Engineer: The target is ribosome-associated translation inhibitor RaiA, from the Parcubacteria group.

Target sequence: MKILLKATNFSLTPAISDYIEEKIGGLAKFIPDHDSPAVEARVEVGRTTQHHQKGDVFRAEVNLKIPGQLLRAERETGDLYASIDAVHDEMKRQIISFKEKRISKKVRAARRAEI

Starting minibinder: SRRAFFRALDDIFEEAEERGGEGVEELKRVVARLAKAFIRAPDEEIPRLAREALRILDEALREGGLKEIKERVPEAFEELLEQ

Structure prediction before any mutation:
Amino acid sequence: MKILLKATNFSLTPAISDYIEEKIGGLAKFIPDHDSPAVEARVEVGRTTQHHQKGDVFRAEVNLKIPGQLLRAERETGDLYASIDAVHDEMKRQIISFKEKRISKKVRAARRAEI
Amino acid sequence: SRRAFFRALDDIFEEAEERGGEGVEELKRVVARLAKAFIRAPDEEIPRLAREALRILDEALREGGLKEIKERVPEAFEELLEQ
Repeated sequence: MKILLKATNFSLTPAISDYIEEKIGGLAKFIPDHDSPAVEARVEVGRTTQHHQKGDVFRAEVNLKIPGQLLRAERETGDLYASIDAVHDEMKRQIISFKEKRISKKVRAARRAEI
Repeated sequence: SRRAFFRALDDIFEEAEERGGEGVEELKRVVARLAKAFIRAPDEEIPRLAREALRILDEALREGGLKEIKERVPEAFEELLEQ
């Protein structure tokens, strides 16, 4: 699965880059034909440096393009790795929900054919 | 926690990046290897792995003559110890 990564207002470290590729790349096991060139994840991470009493806010966003669907998740927390984890979990839920809708359509079609 | 573990490694990497030099490049490679090796570790293993990482990092600093890095980011090493 192709991953395009962009960082705003901070420098990526190897640990951050590897964490994103492992976490977001791990979603591929839920995506049929994830090696297709039509499947692509755009990952954006950023620091919001507006003056907060509690320090910086870190945003993670994933836009997952799959055939016939674009899925998007975004989370902001005080910890970049927490934001990545939250976006991963939300994206996983969206992928599973999308697959369940496709299975439900197949079941209804099969039941109509049985009559 | 897993997040605190990776934040500590980031701080050490960034301090090494600012200093530069030959021994520093090896330290940066060690930090990157540790991060990659432990990405998939279960949460319950993180305390044990953090202690092992601390041992490996201390050895790398000693071998590279880079003990001042530990003095500049003591919070990162304390975080690993507290895992």

Analyst: All structures and binding outcomes here are computational estimates, and none has been measured.

Engineer: The first round is I46L, in the binder's third helix. The starting design has no reliable placement on the target, so I46 has no known partner. Should this variant bind worse?

Analyst: Yes, it is predicted to bind worse, so the starting design remains our template. The variant cannot be placed reliably either, and no contact explains why moving a branch in the side chain matters.

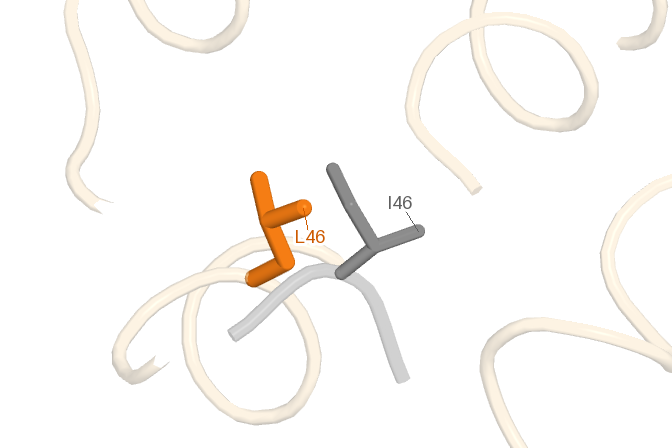
Binder mutation I46L has no target residue near enough to draw; close-ups show the old side chain in gray, the new one in orange and any target residues in blue. The close-ups each come from a single predicted structure, whose polar contacts are dashed; a bond that most other predictions lack is treated as absent in the text.

Engineer: E78K reverses a charge in the binder's fifth helix, where no contacts can be assigned. How does it compare with the template?

Analyst: It should bind comparably. Its position on the target stays uncertain, with no sign that either charge is preferred here. We keep E78.

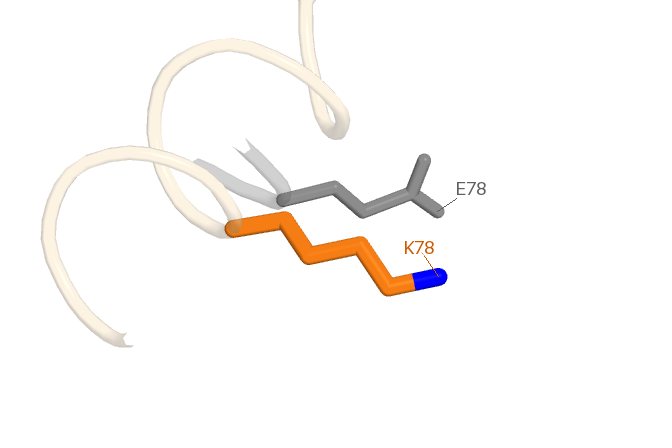
Binder mutation E78K is shown with no target residue within drawing distance.

Engineer: K36E makes the opposite reversal in the binder's second helix, again without a known partner. Could it weaken the interaction?

Analyst: Yes, the prediction is weaker binding, and K36 stays. An acid may be unwelcome here, but without a dependable model of the complex, that is only a guess.

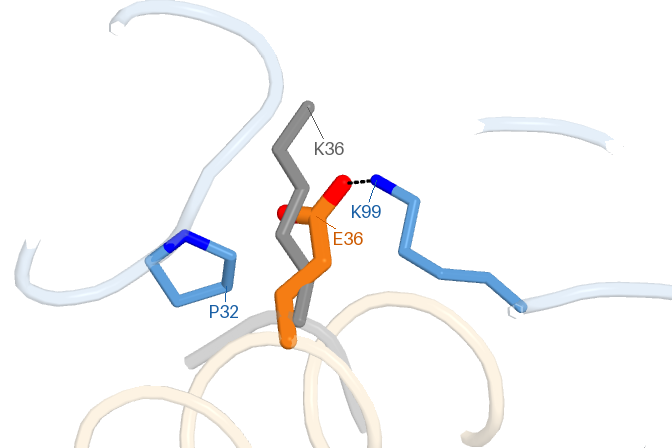
Binder mutation K36E is shown with target P32 and K99.

Engineer: R40F replaces a charged residue in that same helix, its contacts also unknown, with an aromatic one. Should we expect worse binding?

Analyst: Yes, it should fall below the template, so we keep R40. The added hydrophobic surface produces no clear binding arrangement, leaving the cause open.

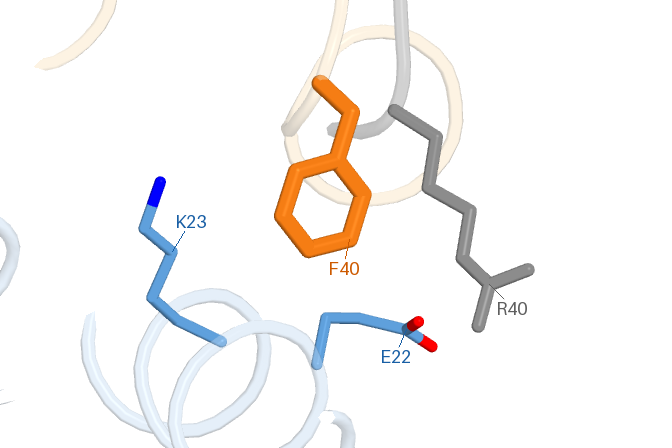
Binder mutation R40F is shown with target E22 and K23.

Engineer: F13L removes a ring from the binder's first helix, where we cannot yet say what it touches. How does that compare?

Analyst: It is computed to bind worse and still has no settled placement. Leucine stays hydrophobic, so the ring's size or shape may matter. F13 stays.

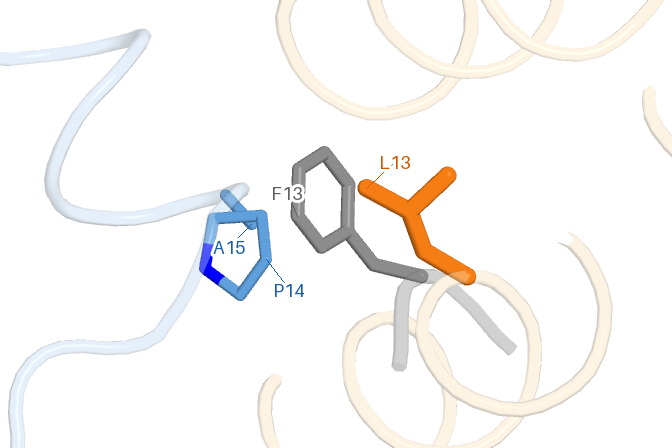
Binder mutation F13L is shown with target P14 and A15.

Engineer: R3M removes a positive charge near the start of that helix, with no established partner. Could it weaken binding?

Analyst: Yes, that is the prediction, and we retain R3. Methionine is also long and flexible, which suggests the charged tip matters, but the complex remains too uncertain to show how.

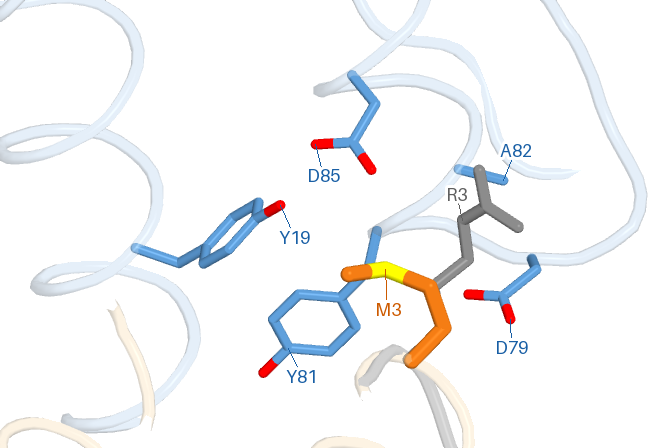
Binder mutation R3M is shown with target Y19, D79, Y81, A82 and D85.

Engineer: A60I/L61R changes neighbors in the binder's third helix, neither with assignable contacts. Should the pair bind worse than the template?

Analyst: Yes, it is expected to, so neither is kept. There is still no trustworthy interface. Enlarging an alanine or swapping leucine for a charge might disturb the binder's own packing, but their effects cannot be separated.

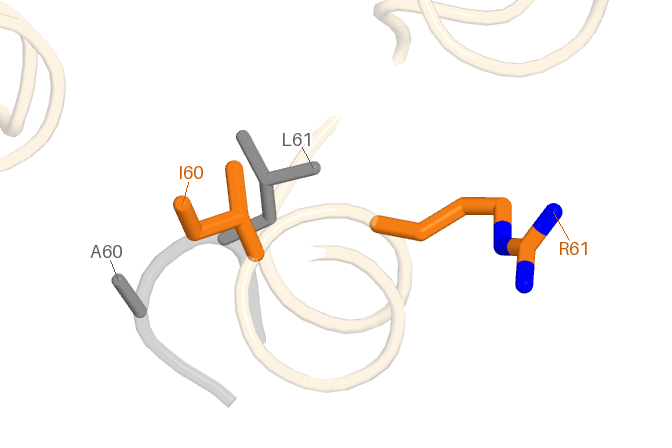
Binder mutations A60I/L61R are shown with no target residue close enough to include.

Engineer: L27F/K36P puts a ring and a proline into the binder's second helix, replacing residues whose partners are unknown. How does it compare?

Analyst: It is predicted to bind better and becomes the template. The binder now has a well-defined placement, with its F27 against target P14 and its P36 against target E22. Aromatic rings often pack well on proline, so F27 may help seat the binder, while a proline inside a helix usually strains it. Since the mutations arrive together, neither gets sole credit.

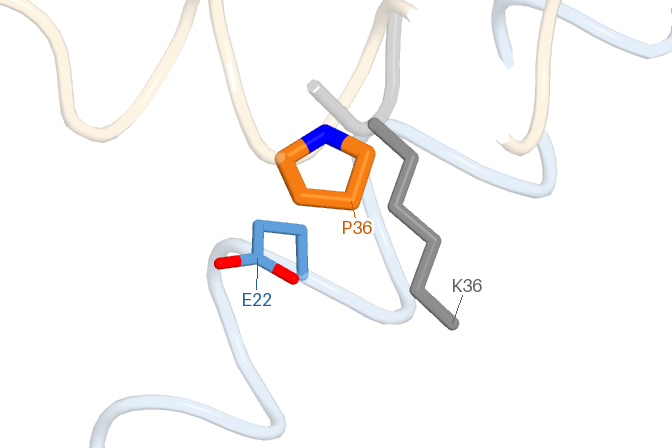
Binder mutation K36P is shown with target E22.

Engineer: Next is R3K/I39E. In this template, binder R3 lies against target Y81 and A82 and forms a salt bridge with D85. Binder I39, in the second helix, touches target Y19 and E22. Could the pair weaken the interaction?

Analyst: Yes, predicted binding drops sharply and the defined placement is lost, so we discard both. Glutamate probably fits poorly beside the target's acidic E22, and lysine may not reproduce arginine's broad contact with target D85. Either or both could be responsible.

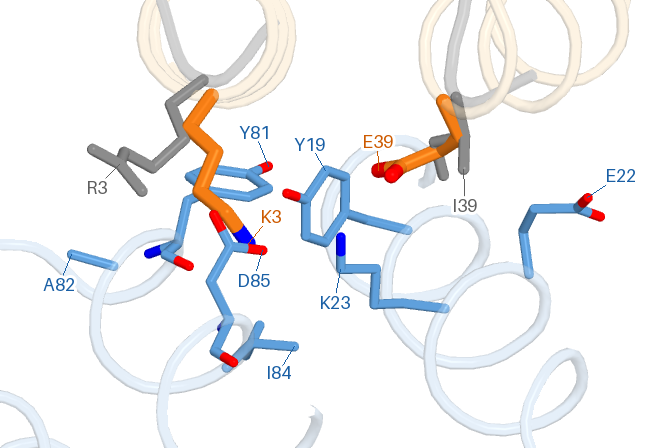
Binder mutations R3K/I39E are shown with target residues including Y19, E22, Y81, A82 and D85.

Engineer: E78K comes up again, now on the new template, where binder E78 makes no consistent contact with the target. Should it bind worse?

Analyst: No, it should bind about the same, and the template stands. K78 finds no steady partner either, which probably explains the indifference to charge. Elsewhere, binder A35 loses its contact with target D18 at no evident cost.

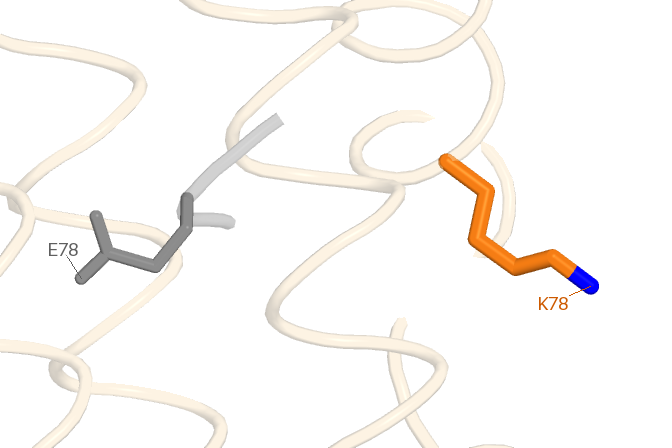
Binder mutation E78K appears without any target residue near enough to draw.

Engineer: Binder F13 rests against target T13 and P14. Following F13M, how does binding compare?

Analyst: It is predicted to be far worse, and the binder can no longer be placed reliably. Flexible methionine probably cannot replace the broad, flat face that phenylalanine offers target P14. That also fits the earlier loss with leucine, so hydrophobicity alone seems insufficient. We keep F13.

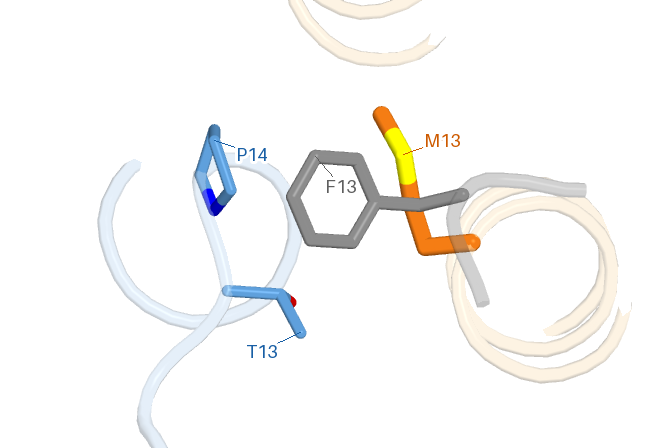
Binder mutation F13M is shown with target T13 and P14.

Engineer: In F6E/F27L, the old F6, in the binder's first helix, touches target A15, Y19 and Y81, while binder F27 touches target P14. Could these mutations weaken binding?

Analyst: Yes, the computed loss is large, with no clear arrangement left, and neither is kept. Burying a charge among an alanine and tyrosine rings is probably costly, though restoring leucine at binder position 27 may contribute too.

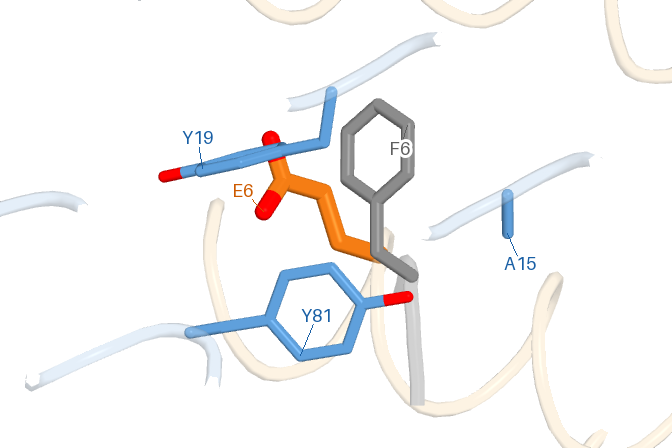
Binder mutation F6E is shown with target A15, Y19 and Y81.

Engineer: Now D10H/A35I. Binder D10, in the first helix, hydrogen bonds to target T13 and Y81 and also packs against them and I16. Binder A35, in the second, touches target D18. Should this variant bind worse?

Analyst: Yes, it should bind far worse, and its placement becomes uncertain. Histidine may fail to reproduce the hydrogen bonds that a compact carboxylate accepts, while branched isoleucine may crowd a space suited to alanine. The pair does not tell us which matters more, and the template is unchanged.

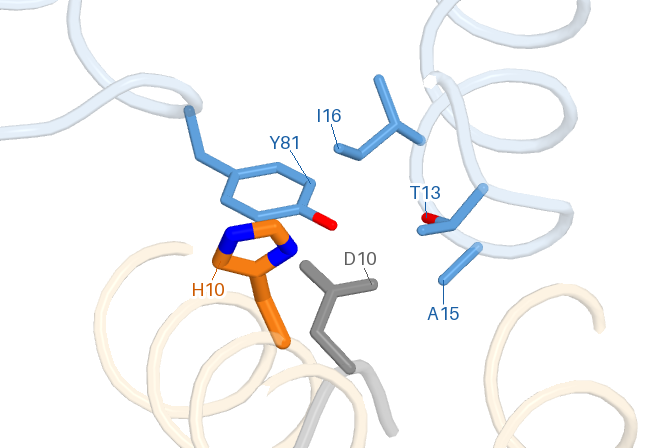
Binder mutation D10H is shown with target T13, A15, I16 and Y81.

Engineer: F6L/P36K trims the binder side chain touching target A15, Y19 and Y81, and restores lysine in place of the proline touching target E22. How does it compare?

Analyst: It is predicted to bind far better and becomes the template. Binder L6 contacts target Y19 and Y81, and binder K36 meets target D18. The surrounding contacts shift too: binder E14 now touches target T13, binder A32 reaches target P14, and binder A35 meets target A15. Meanwhile, binder L9 leaves target A15, and binder K28 and V31 leave target P14.

The smaller leucine may let the helices settle differently against the target. Lysine may relieve helix strain and complement the target's acidic D18, although only packing is modelled there. We cannot divide the gain between them.

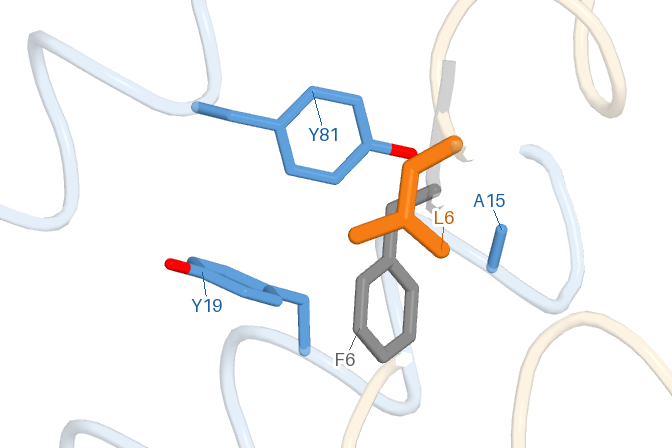
Binder mutation F6L is shown with target A15, Y19 and Y81.

Engineer: L6W/E14S changes the binder's first helix, where L6 contacts target Y19 and Y81 and binder E14 contacts target T13. Could it weaken the interaction?

Analyst: Yes, it is expected to weaken it greatly, leaving no dependable placement, so we keep L6 and E14. Tryptophan may be too bulky beside the tyrosines. Serine is shorter than glutamate and less favorable in a helix, so it could share the responsibility.

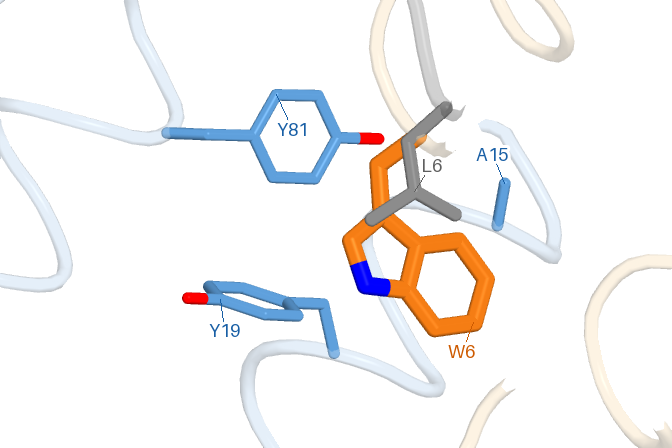
Binder mutation L6W is shown with target A15, Y19 and Y81.

Engineer: Binder R7, also in the first helix, lies against target D79 and Y81 and forms a salt bridge with D79. Should R7Q bind worse than the template?

Analyst: Yes, far worse by prediction, so R7 stays. Glutamine hydrogen bonds to target D79 and still touches Y81, but the salt bridge is gone, and binder K36 loses contact with target D18. Since position 7 keeps the same partners, the likely lesson is that a neutral hydrogen bond cannot replace this charge pairing.

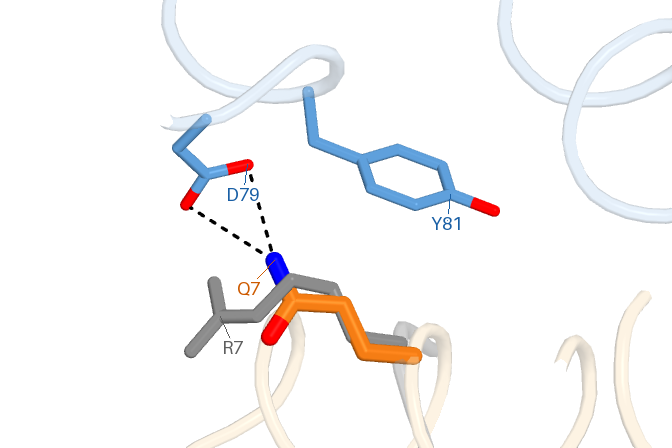
Binder mutation R7Q is shown with target D79 and Y81.

Engineer: Binder I39 now sits against target D18, Y19 and E22, while binder E78 has no regular partner. Following I39F/E78L, how does binding compare?

Analyst: It is computed to be far worse, the complex becomes poorly defined, and both are dropped. A ring may not fit where isoleucine does. Position 78's tolerance of lysine makes I39F the likelier cause, but leucine there is not tested alone.

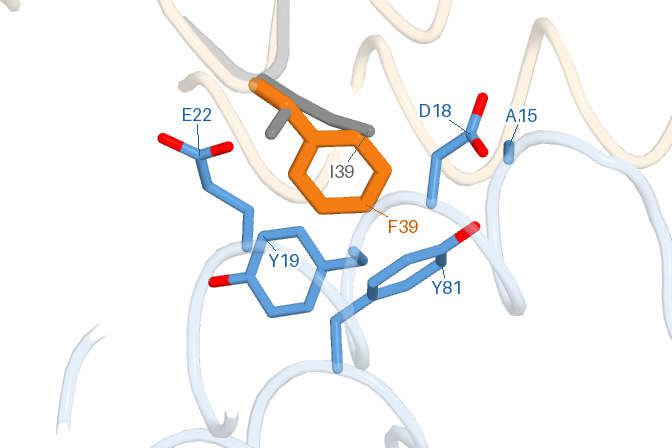
Binder mutation I39F is shown with target A15, D18, Y19, E22 and Y81.

Engineer: F5Y adds a hydroxyl to a residue in the binder's first helix that has no persistent target contact. Could it weaken binding?

Analyst: Unlikely; it is predicted to strengthen it, and this variant becomes the template. Y5 has no steady target partner either, so the contacts do not explain the gain.

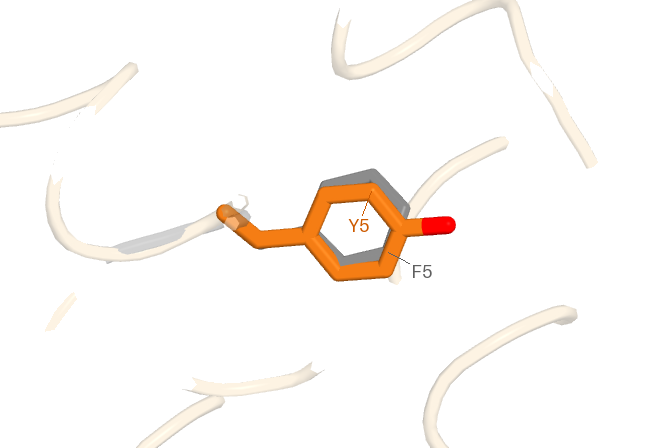
Binder mutation F5Y is shown with no target residue close enough to draw.

Engineer: Which design is best overall?

Analyst: The one carrying F5Y/F6L/L27F, with position 36 back at its original lysine. It has a confidently modelled interface and is predicted to bind far better than the start.

Final sequence: SRRAYLRALDDIFEEAEERGGEGVEEFKRVVARLAKAFIRAPDEEIPRLAREALRILDEALREGGLKEIKERVPEAFEELLEQ

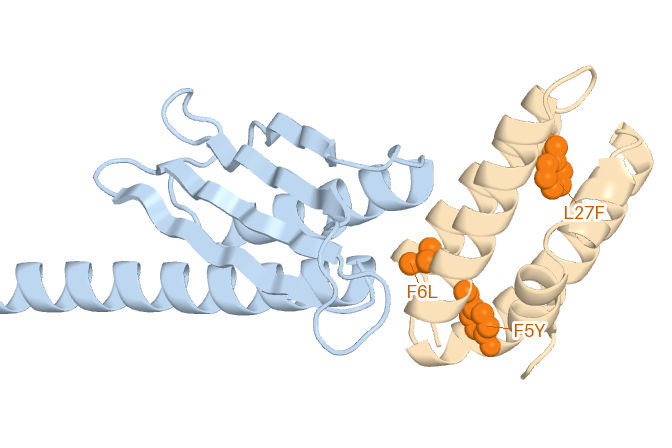
The whole final complex shows the target in pale blue and the binder in pale orange, with side chains that differ from the start as orange spheres.

Engineer: What does this target want from a binder?

Analyst: The predictions favor an interface carried by the binder's first two helices. On the first, they favor arginines at positions 3 and 7, paired with target D85 and D79 respectively, and phenylalanine at binder position 13 against target T13 and P14. Single mutations support each of these. They also favor a medium hydrophobic side chain like binder L6 against target Y19 and Y81, and a compact hydrogen bond acceptor like binder D10 for target T13 and Y81, with binder E14 also touching that threonine.

On the second helix, the binder's small A32 and A35 meet target P14 and A15, its K36 lies by target D18, and its aliphatic I39 covers target A15, D18, Y19 and E22.

The predictions argue against neutralizing either arginine, replacing the ring at binder position 13, or putting an acid at 36. More tentatively, because those mutations come in pairs, they discourage acids or oversized rings at binder positions 6 and 39, histidine at 10, and extra bulk at 35.